# Nanobody mutations against a Geothrix VapC family toxin

The target is a VapC family toxin of a type II toxin-antitoxin system, from an unclassified Geothrix: MKRFLLDSNVCIACLRRKPWALKALAGVSRASVAVSPLTVGELVIGAHLSEDPNRELSKVEEFLRPIQVLPFGREEAYQWAALDAQLRRLGNRIETEDAMIAATALAHEMILVTGNTKHFNRVKGLKVVDWEHHPPKGGSGS

The starting binder is a nanobody (VHH) of 112 residues: EVQLVESGGGLVQAGGSLRLSCVASGINVLNHRMAWYRQPPGNERDWVATIFAGFTDYADSVKGRFTVSRDNAKNTLYLQMNSLEPEDTATYYCWDRWDKIWGQGTLVTVSS

Here is the predicted structure of the unmutated complex.
């Protein structure tokens, strides 16, 4: 059964009510979707820096309420360390937060949903999809 | 509509410096996860630097030489490039990660 880890740009598109994002999210079951705590932090920081932090934080909290937040613990840290070391040896390092999100997807055998697909193609074994251009076909099960 | 317009590229001798600018409209650069990428001739775009909420991160090849910053009053993202090397020759792009918007790019050529 396919499980999806949402990157921040997908979450932001949903918060801004972009039709492609809302339709894509509606096309998969809530149980198949998660975010990393790094993405949560990114969204919450953005709310704190907005013109109306209380209102924006409420929107973020409402969006996140039905979505599983995966841990970033020992298993994810080992994956991240191995990934970062591999990328450094190849001269292909990606931003630290992105490497940590990719490691979370790898640790949980999830598909990373992002608009930055070429960026993540450097990560061996990571499955990546861009829901804007390749919407899900509906449902989480078979 | 979100737009990003880069400027400040040009020809510079090795060891020199340049400052690139990215003027944004339709967003506030303070609130967005912004980055610089570069595309060397005949190659893929490579990540250079990221700035978000006062945090910065840099590719290993530019750390210590390049500084990303922003001016909130001008809604402008900057890349200060010092100690330039011929390997820094590329088209440099400003990137709004949240909106998936690229600028049109500005060419930097570093001669020996």

Residues are numbered sequentially along each chain, without an antibody numbering scheme. Nothing here is measured: the structures are computed, and each mutation's effect is inferred from how a prediction model rates the interface.

## The site

The site is mostly helical and highly charged. The target's Glu42, Glu95, Glu97 and Asp98 form an acidic cluster, while its Arg16, Arg88, Arg93 and Arg122 supply positive charge. Its Ile12, Ile45, Leu49 and Ile94 offer nonpolar surface. The starting nanobody meets these with all three CDRs and part of its framework. Each trial is made from, and compared with, the working design, meaning the best design so far.

## Trial 1: R97G

R97G, in CDR3, is predicted to be very harmful. The binder's Arg97 forms salt bridges with the target's Asp7 and Asp98, hydrogen bonds to its Ser8 and lies against its Asn116. With glycine, the model cannot place the nanobody reliably. Losing the side chain probably leaves those acids without a partner, and glycine may also loosen the loop.

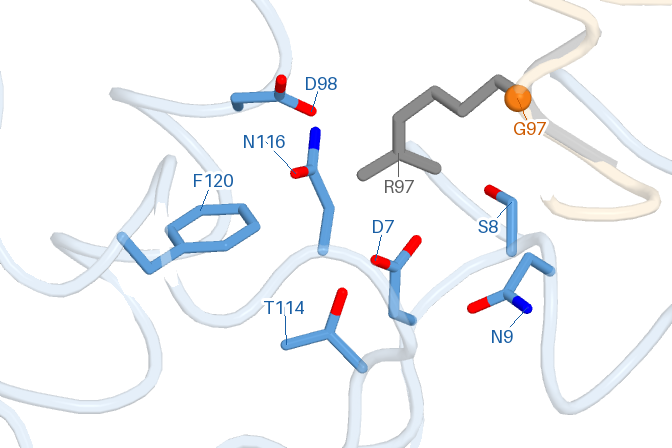
R97G near the target's Asp7, Ser8, Asp98 and Asn116, with the old side chain in gray, the new residue in orange and target residues in blue. Throughout, dashed lines are the polar contacts of just the one model drawn; the text counts only contacts that most of the models share.

## Trial 2: R33G/D99G

By the model, R33G/D99G is far less likely to bind. The binder's Arg33, in CDR1, pairs with the target's Glu42, Glu95, Glu97 and Asp98, and its Asp99, in CDR3, pairs with the target's Arg16. The variant has no dependable binding position. Both mutations remove a complementary charge, so the loss cannot be assigned to either alone.

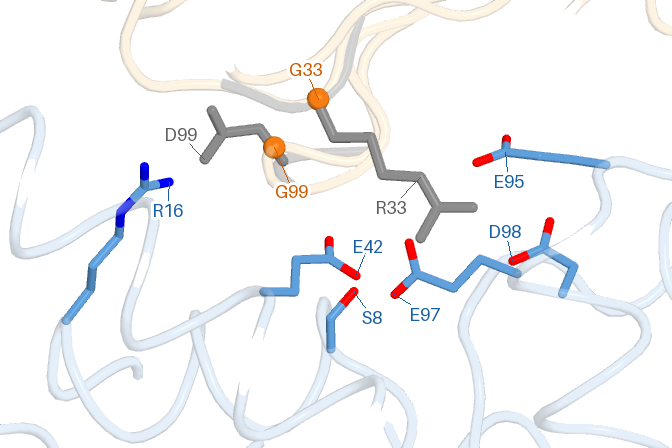
R33G/D99G laid onto the earlier design's pose, with the target's Arg16, Glu42, Glu95, Glu97 and Asp98.

## Trial 3: D57A

The CDR2 mutation D57A is predicted to do severe harm. The binder's Asp57 hydrogen bonds to both the backbone and the side chain of the target's Thr96. Alanine's methyl group can do neither, and the modelled complex becomes uncertain. This suggests that the small polar contact helps fix CDR2 on the target.

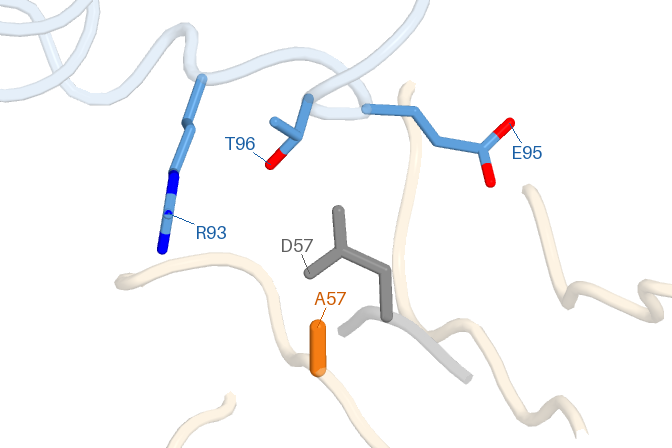
D57A beside the target's Arg93, Glu95 and Thr96.

## Trial 4: R97I

R97I makes the nanobody less likely to bind, by the model. The binder's Ile97 only grazes the target's Asn9 and Glu95, and arginine's salt bridges to the target's Asp7 and Asp98 are gone. Elsewhere, the binder's Asp60 loses its salt bridge to the target's Arg93. The setback is smaller than with glycine, so bulk may help somewhat, but both results point to a need for arginine's charge and reach.

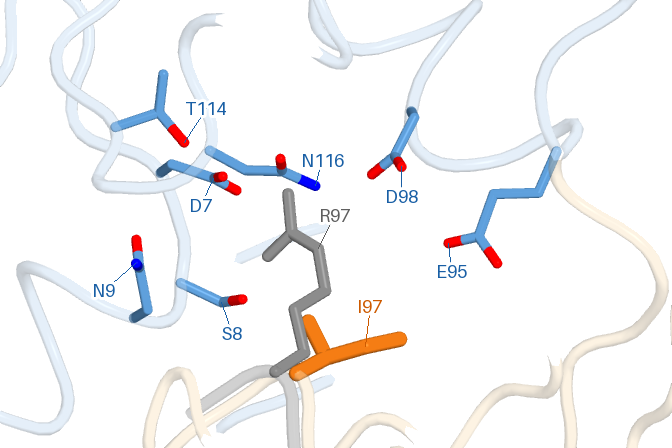
R97I with the target's Asp7, Asn9, Glu95 and Asp98.

## Trial 5: A59H/K100Q

A59H/K100Q is predicted to be helpful and becomes the working design. In CDR2, Ala59 makes no consistent contact, whereas His59 rests against the target's Arg93. In CDR3, Gln100 keeps lysine's packing on the target's Asn9 and Gly115, and trades a salt bridge with its Glu132 for a hydrogen bond to the backbone of its Asn116. The added packing, the new hydrogen bond or both could account for the gain.

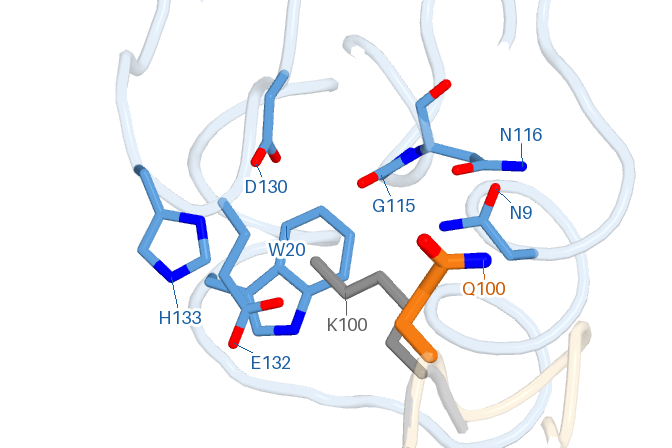
K100Q near the target's Asn9, Gly115, Asn116 and Glu132.

## Trial 6: F52I/D57V/H59R

The model rates F52I/D57V/H59R, all in CDR2, as much less likely to bind. In the working design, the binder's Phe52 covers the target's Glu42 and Ile45, and His59 touches the target's Arg93. The binder's Asp57 holds the target's Thr96 and now also pairs with that Arg93.

The variant yields no trustworthy arrangement. Valine cannot make aspartate's polar contacts, which may be enough, given D57A. The loss of an aromatic ring at 52, or a new positive charge at 59 beside the target's arginine, could also contribute.

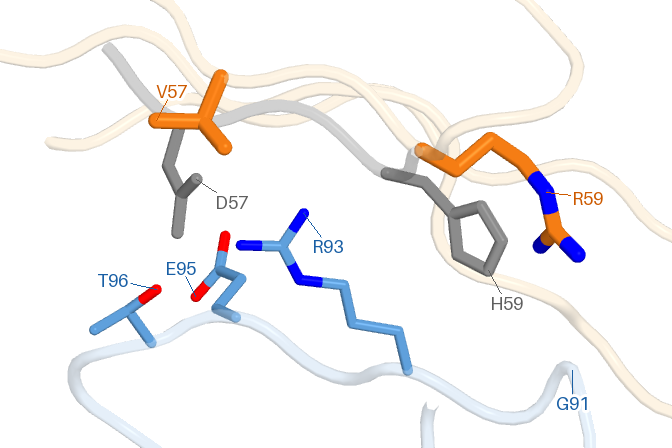
D57V and H59R with the target's Gly91, Arg93, Glu95 and Thr96.

## Trial 7: R33S/D99W

For R33S/D99W, the predicted effect is harmful. The binder's Ser33 merely brushes the target's Glu97, where arginine made salt bridges into the acidic cluster. Its Trp99 lies against the target's Arg16 instead of pairing with it by charge.

The nanobody also shifts. Its Tyr37 swaps a hydrogen bond with the target's His119 for one with Glu95, and its His59 reaches the backbone of the target's Gly91. Its His32 and Arg45 lose hydrogen bonds to the target's Arg16 and Arg122, respectively. The new contacts apparently do not compensate, though the two mutations' shares are unknown.

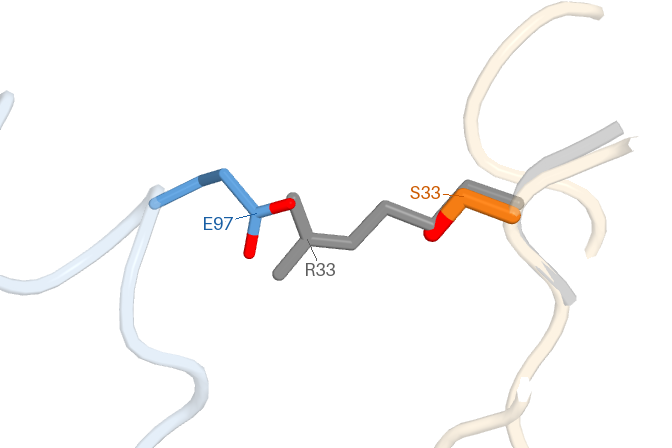
R33S near the target's Glu97, with the old binder laid onto the new pose.

## Trial 8: D57E

With D57E, the nanobody is more likely to bind, by the model, and the mutation joins the working design. The binder's Glu57 retains the salt bridge to the target's Arg93 and the hydrogen bonds to its Thr96. The extra methylene comes with packing against the target's Glu95 and Thr96, and the binder's Arg97 gains a salt bridge to that Glu95. The closer fit seems to outweigh having the Glu57 carboxylate near the same negatively charged target residue.

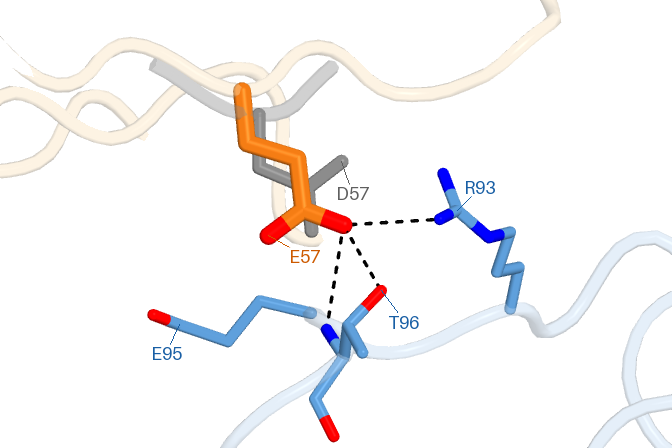
D57E with the target's Arg93, Glu95 and Thr96.

## Trial 9: E57Q

E57Q is predicted to be harmful. The binder's Gln57 still hydrogen bonds to the target's Thr96 and adds a hydrogen bond to its Glu97, but loses the Arg93 salt bridge and the packing on Glu95 and Thr96. Since glutamine and glutamate are almost the same size, the negative charge probably matters, even in these acidic surroundings.

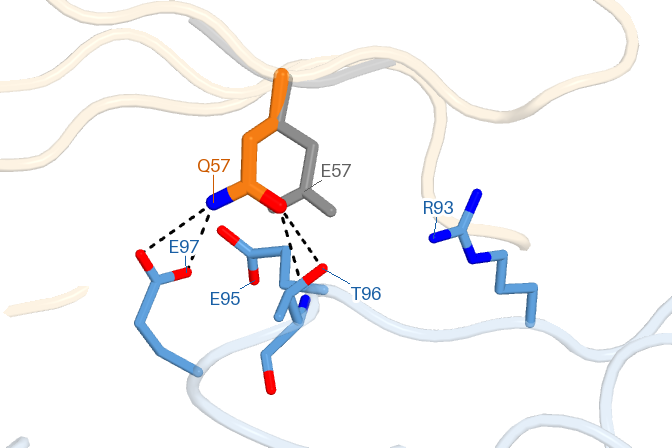
E57Q among the target's Arg93, Glu95, Thr96 and Glu97.

## Trial 10: R33G/A53V

Binding is far less likely with R33G/A53V, according to the model. The binder's Arg33 had bridged to the target's Glu42, Glu95 and Glu97, while Ala53, in CDR2, only skimmed the target's Ile45 and Leu49. The model settles on no convincing complex for the variant. Every variant lacking Arg33 has fared worse, which implicates that arginine, but each carries a second mutation, and crowding by valine remains possible here.

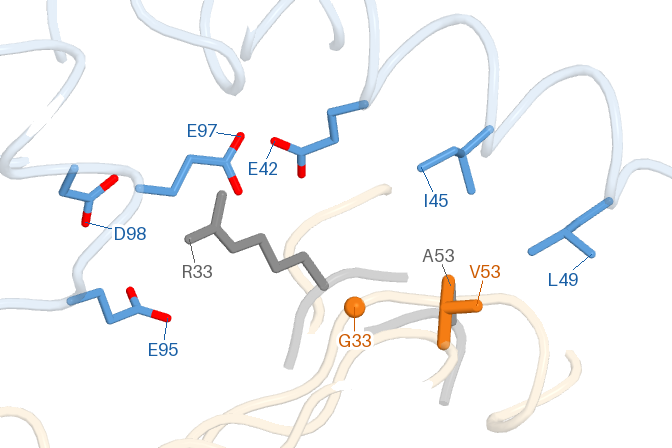
R33G/A53V with the target's Glu42, Ile45, Leu49, Glu95 and Glu97.

## Trial 11: N31V

N31V, in CDR1, is predicted to be harmless but brings no clear gain, so the working design keeps Asn31. Asparagine makes only glancing contact with the target's Leu49, while valine packs against it. The nonpolar pairing is chemically reasonable, but this contact seems to count for little.

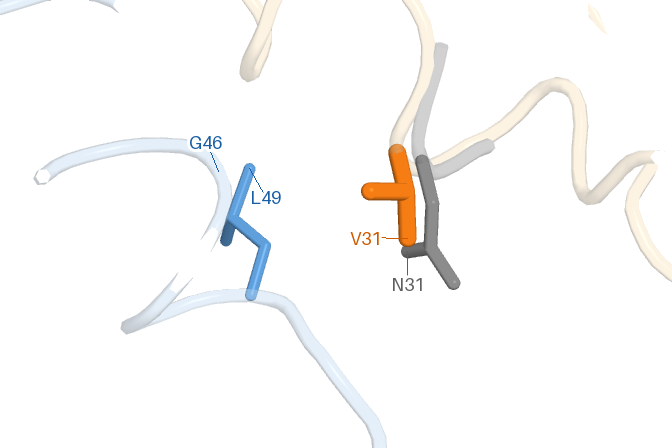
N31V beside the target's Gly46 and Leu49.

## Trial 12: W98E

A strongly harmful effect is predicted for W98E, in CDR3. The binder's Trp98 sits against the target's Ile12 and hydrogen bonds to its Glu42. Glutamate still touches Ile12, but replaces a hydrogen bond donor with a negative charge next to Glu42. Repulsion and the loss of the large ring probably both play a part.

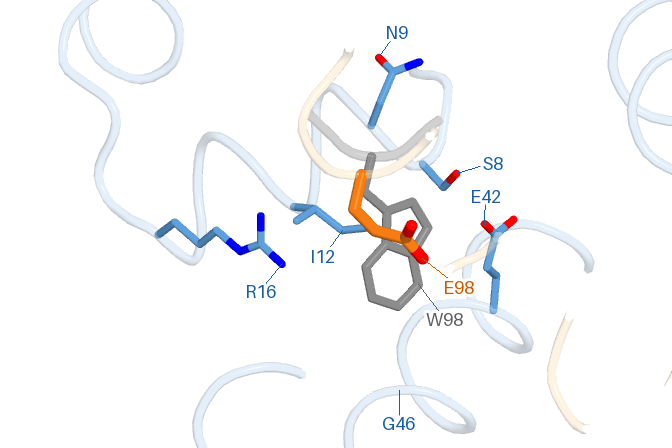
W98E near the target's Ile12, Arg16, Glu42 and Gly46.

## Trial 13: E57R/Y58L/W95F

E57R/Y58L/W95F leaves the nanobody much less likely to bind, by the model. The binder's Arg57 finds a salt bridge with the target's Glu97 but gives up glutamate's contacts with Arg93, Glu95 and Thr96. Next door in CDR2, Leu58 lacks the backbone hydrogen bond that Tyr58 made to the target's Arg93. In CDR3, Phe95 packs against the target's Asn116 as tryptophan did. The lost CDR2 contacts are the likeliest cause, although no mutation is isolated.

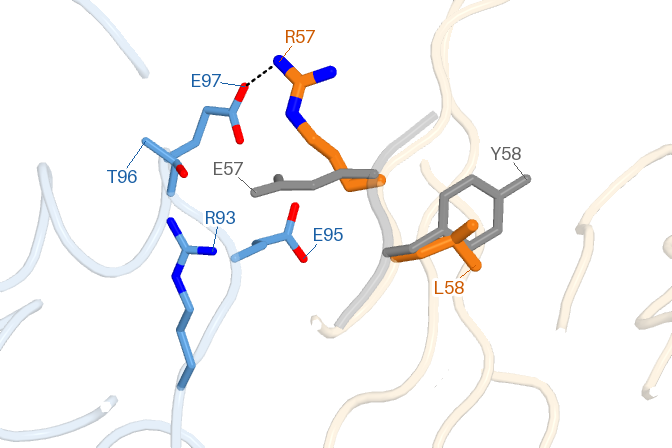
E57R and Y58L with the target's Arg93, Glu95, Thr96 and Glu97.

## Trial 14: T50S/F55R/W95V

The model predicts T50S/F55R/W95V to be helpful, and it becomes the working design. In CDR2, Ser50 preserves threonine's hydrogen bond and packing with the target's Glu95, and neither phenylalanine nor arginine at 55 touches the target consistently. The binder's Val95 gives up tryptophan's contact with the target's Asn116.

Elsewhere, the binder's Arg33 gains a salt bridge to the target's Asp98, and its His59 hydrogen bonds to the backbone of the target's Gly91. The binder's Glu57 stops packing on the target's Thr96, and its Arg97 loses the target's Asp7. Contacts at the mutated positions do not explain the gain, which may reflect a subtle resettling of the interface.

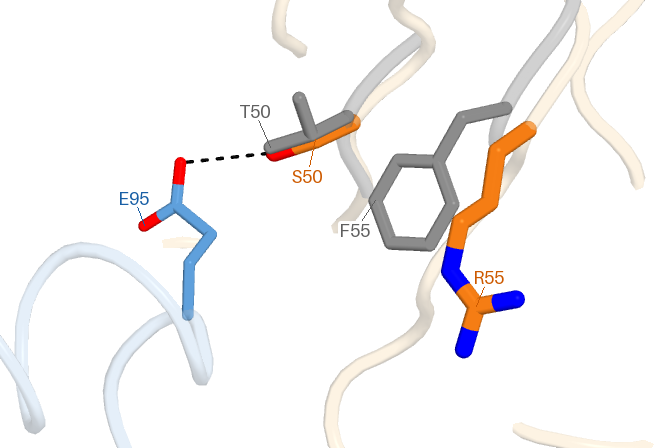
T50S and F55R with the target's Glu95.

## Trial 15: E57D

E57D, which restores the starting residue, is predicted to be harmful. The binder's Asp57 keeps the bonds to the target's Arg93 and Thr96, but no longer packs on its Glu95 and sits close to the like charge of its Glu97. This agrees with D57E and suggests that length matters here along with charge.

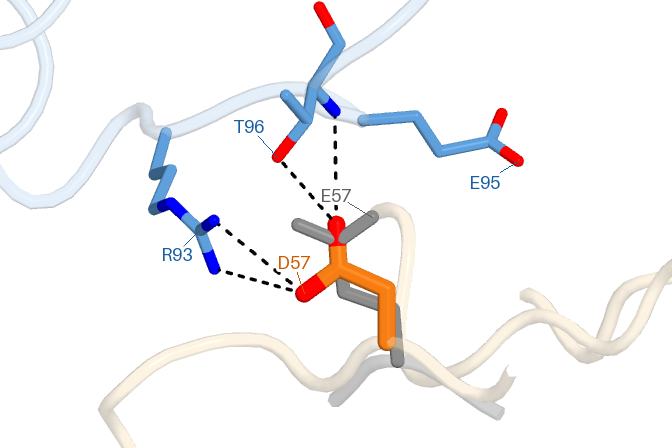
E57D beside the target's Arg93, Glu95 and Thr96.

## Trial 16: W98Y

By the model, the W98Y variant is less likely to bind. The binder's Trp98 now spans the target's Ile12, Glu42 and Gly46 and hydrogen bonds to Glu42. Tyrosine keeps only the Ile12 contact, and renewed packing of the binder's Glu57 on the target's Thr96 does not make up the difference. Tyrosine costs less than glutamate did, but the indole's breadth and NH position appear to suit this spot best.

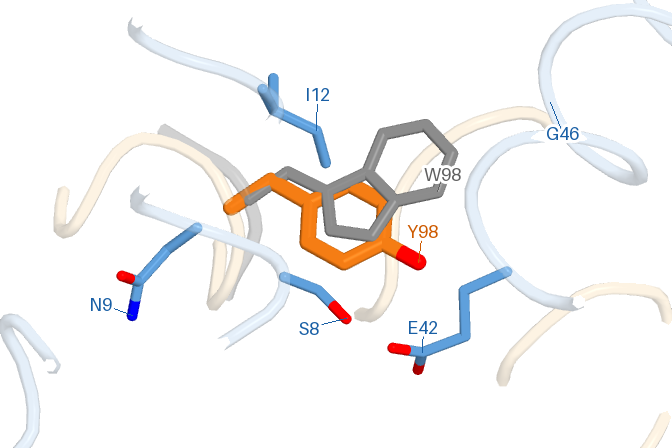
W98Y with the target's Ile12, Glu42 and Gly46.

## The resulting design

The best design overall comes from trial 14 and carries T50S/F55R/D57E/A59H/W95V/K100Q. By the model, it is far more likely to bind than the starting nanobody, and its interface is predicted with confidence.

Its sequence is: EVQLVESGGGLVQAGGSLRLSCVASGINVLNHRMAWYRQPPGNERDWVASIFAGRTEYHDSVKGRFTVSRDNAKNTLYLQMNSLEPEDTATYYCVDRWDQIWGQGTLVTVSS

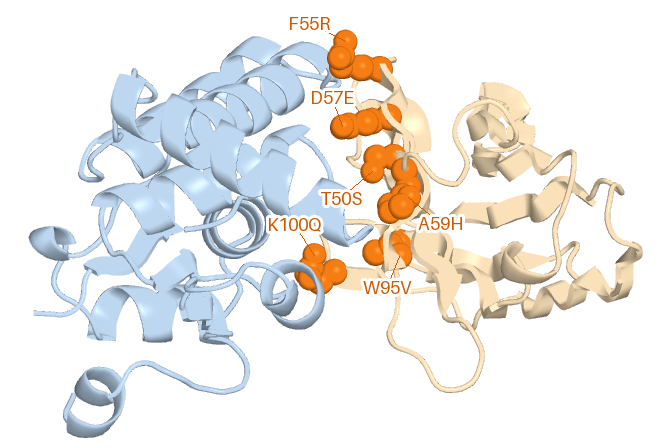
The whole final complex, with the target in pale blue, the binder in pale orange and side chains that differ from the start as orange spheres.

## What this target wants from a binder

The predictions favor long, positive side chains facing the target's acidic cluster. The binder's Arg97 pairs with the target's Glu95 and Asp98, and its Arg33 with those residues and Glu42. The evidence is direct for Arg97, while Arg33 was only changed in combination. At binder position 98, tryptophan is preferred, covering the target's Ile12 and donating a hydrogen bond to its Glu42.

At binder position 57, the model favors glutamate, which can pair with the target's Arg93, hydrogen bond to its Thr96 and pack against its Glu95 at once. His59, Gln100 and Ser50 fit the predicted interface, though each arrived with other mutations.

Supporting contacts come from the binder's Phe52 on the target's Glu42 and Ile45, and its Asp99 opposite the target's Arg16. The framework contributes too, although no trial mutates it: Tyr37 meets the target's His119, Trp47 its residues 93 to 95, Asp46 its Arg122, and Asp60 its Arg88 and Arg93.

The predictions argue against small or nonpolar replacements for the two interface arginines, an acid or a smaller ring at binder position 98, and a shorter, neutral or positive side chain at 57. Extra nonpolar contact at binder position 31 offers no clear predicted benefit.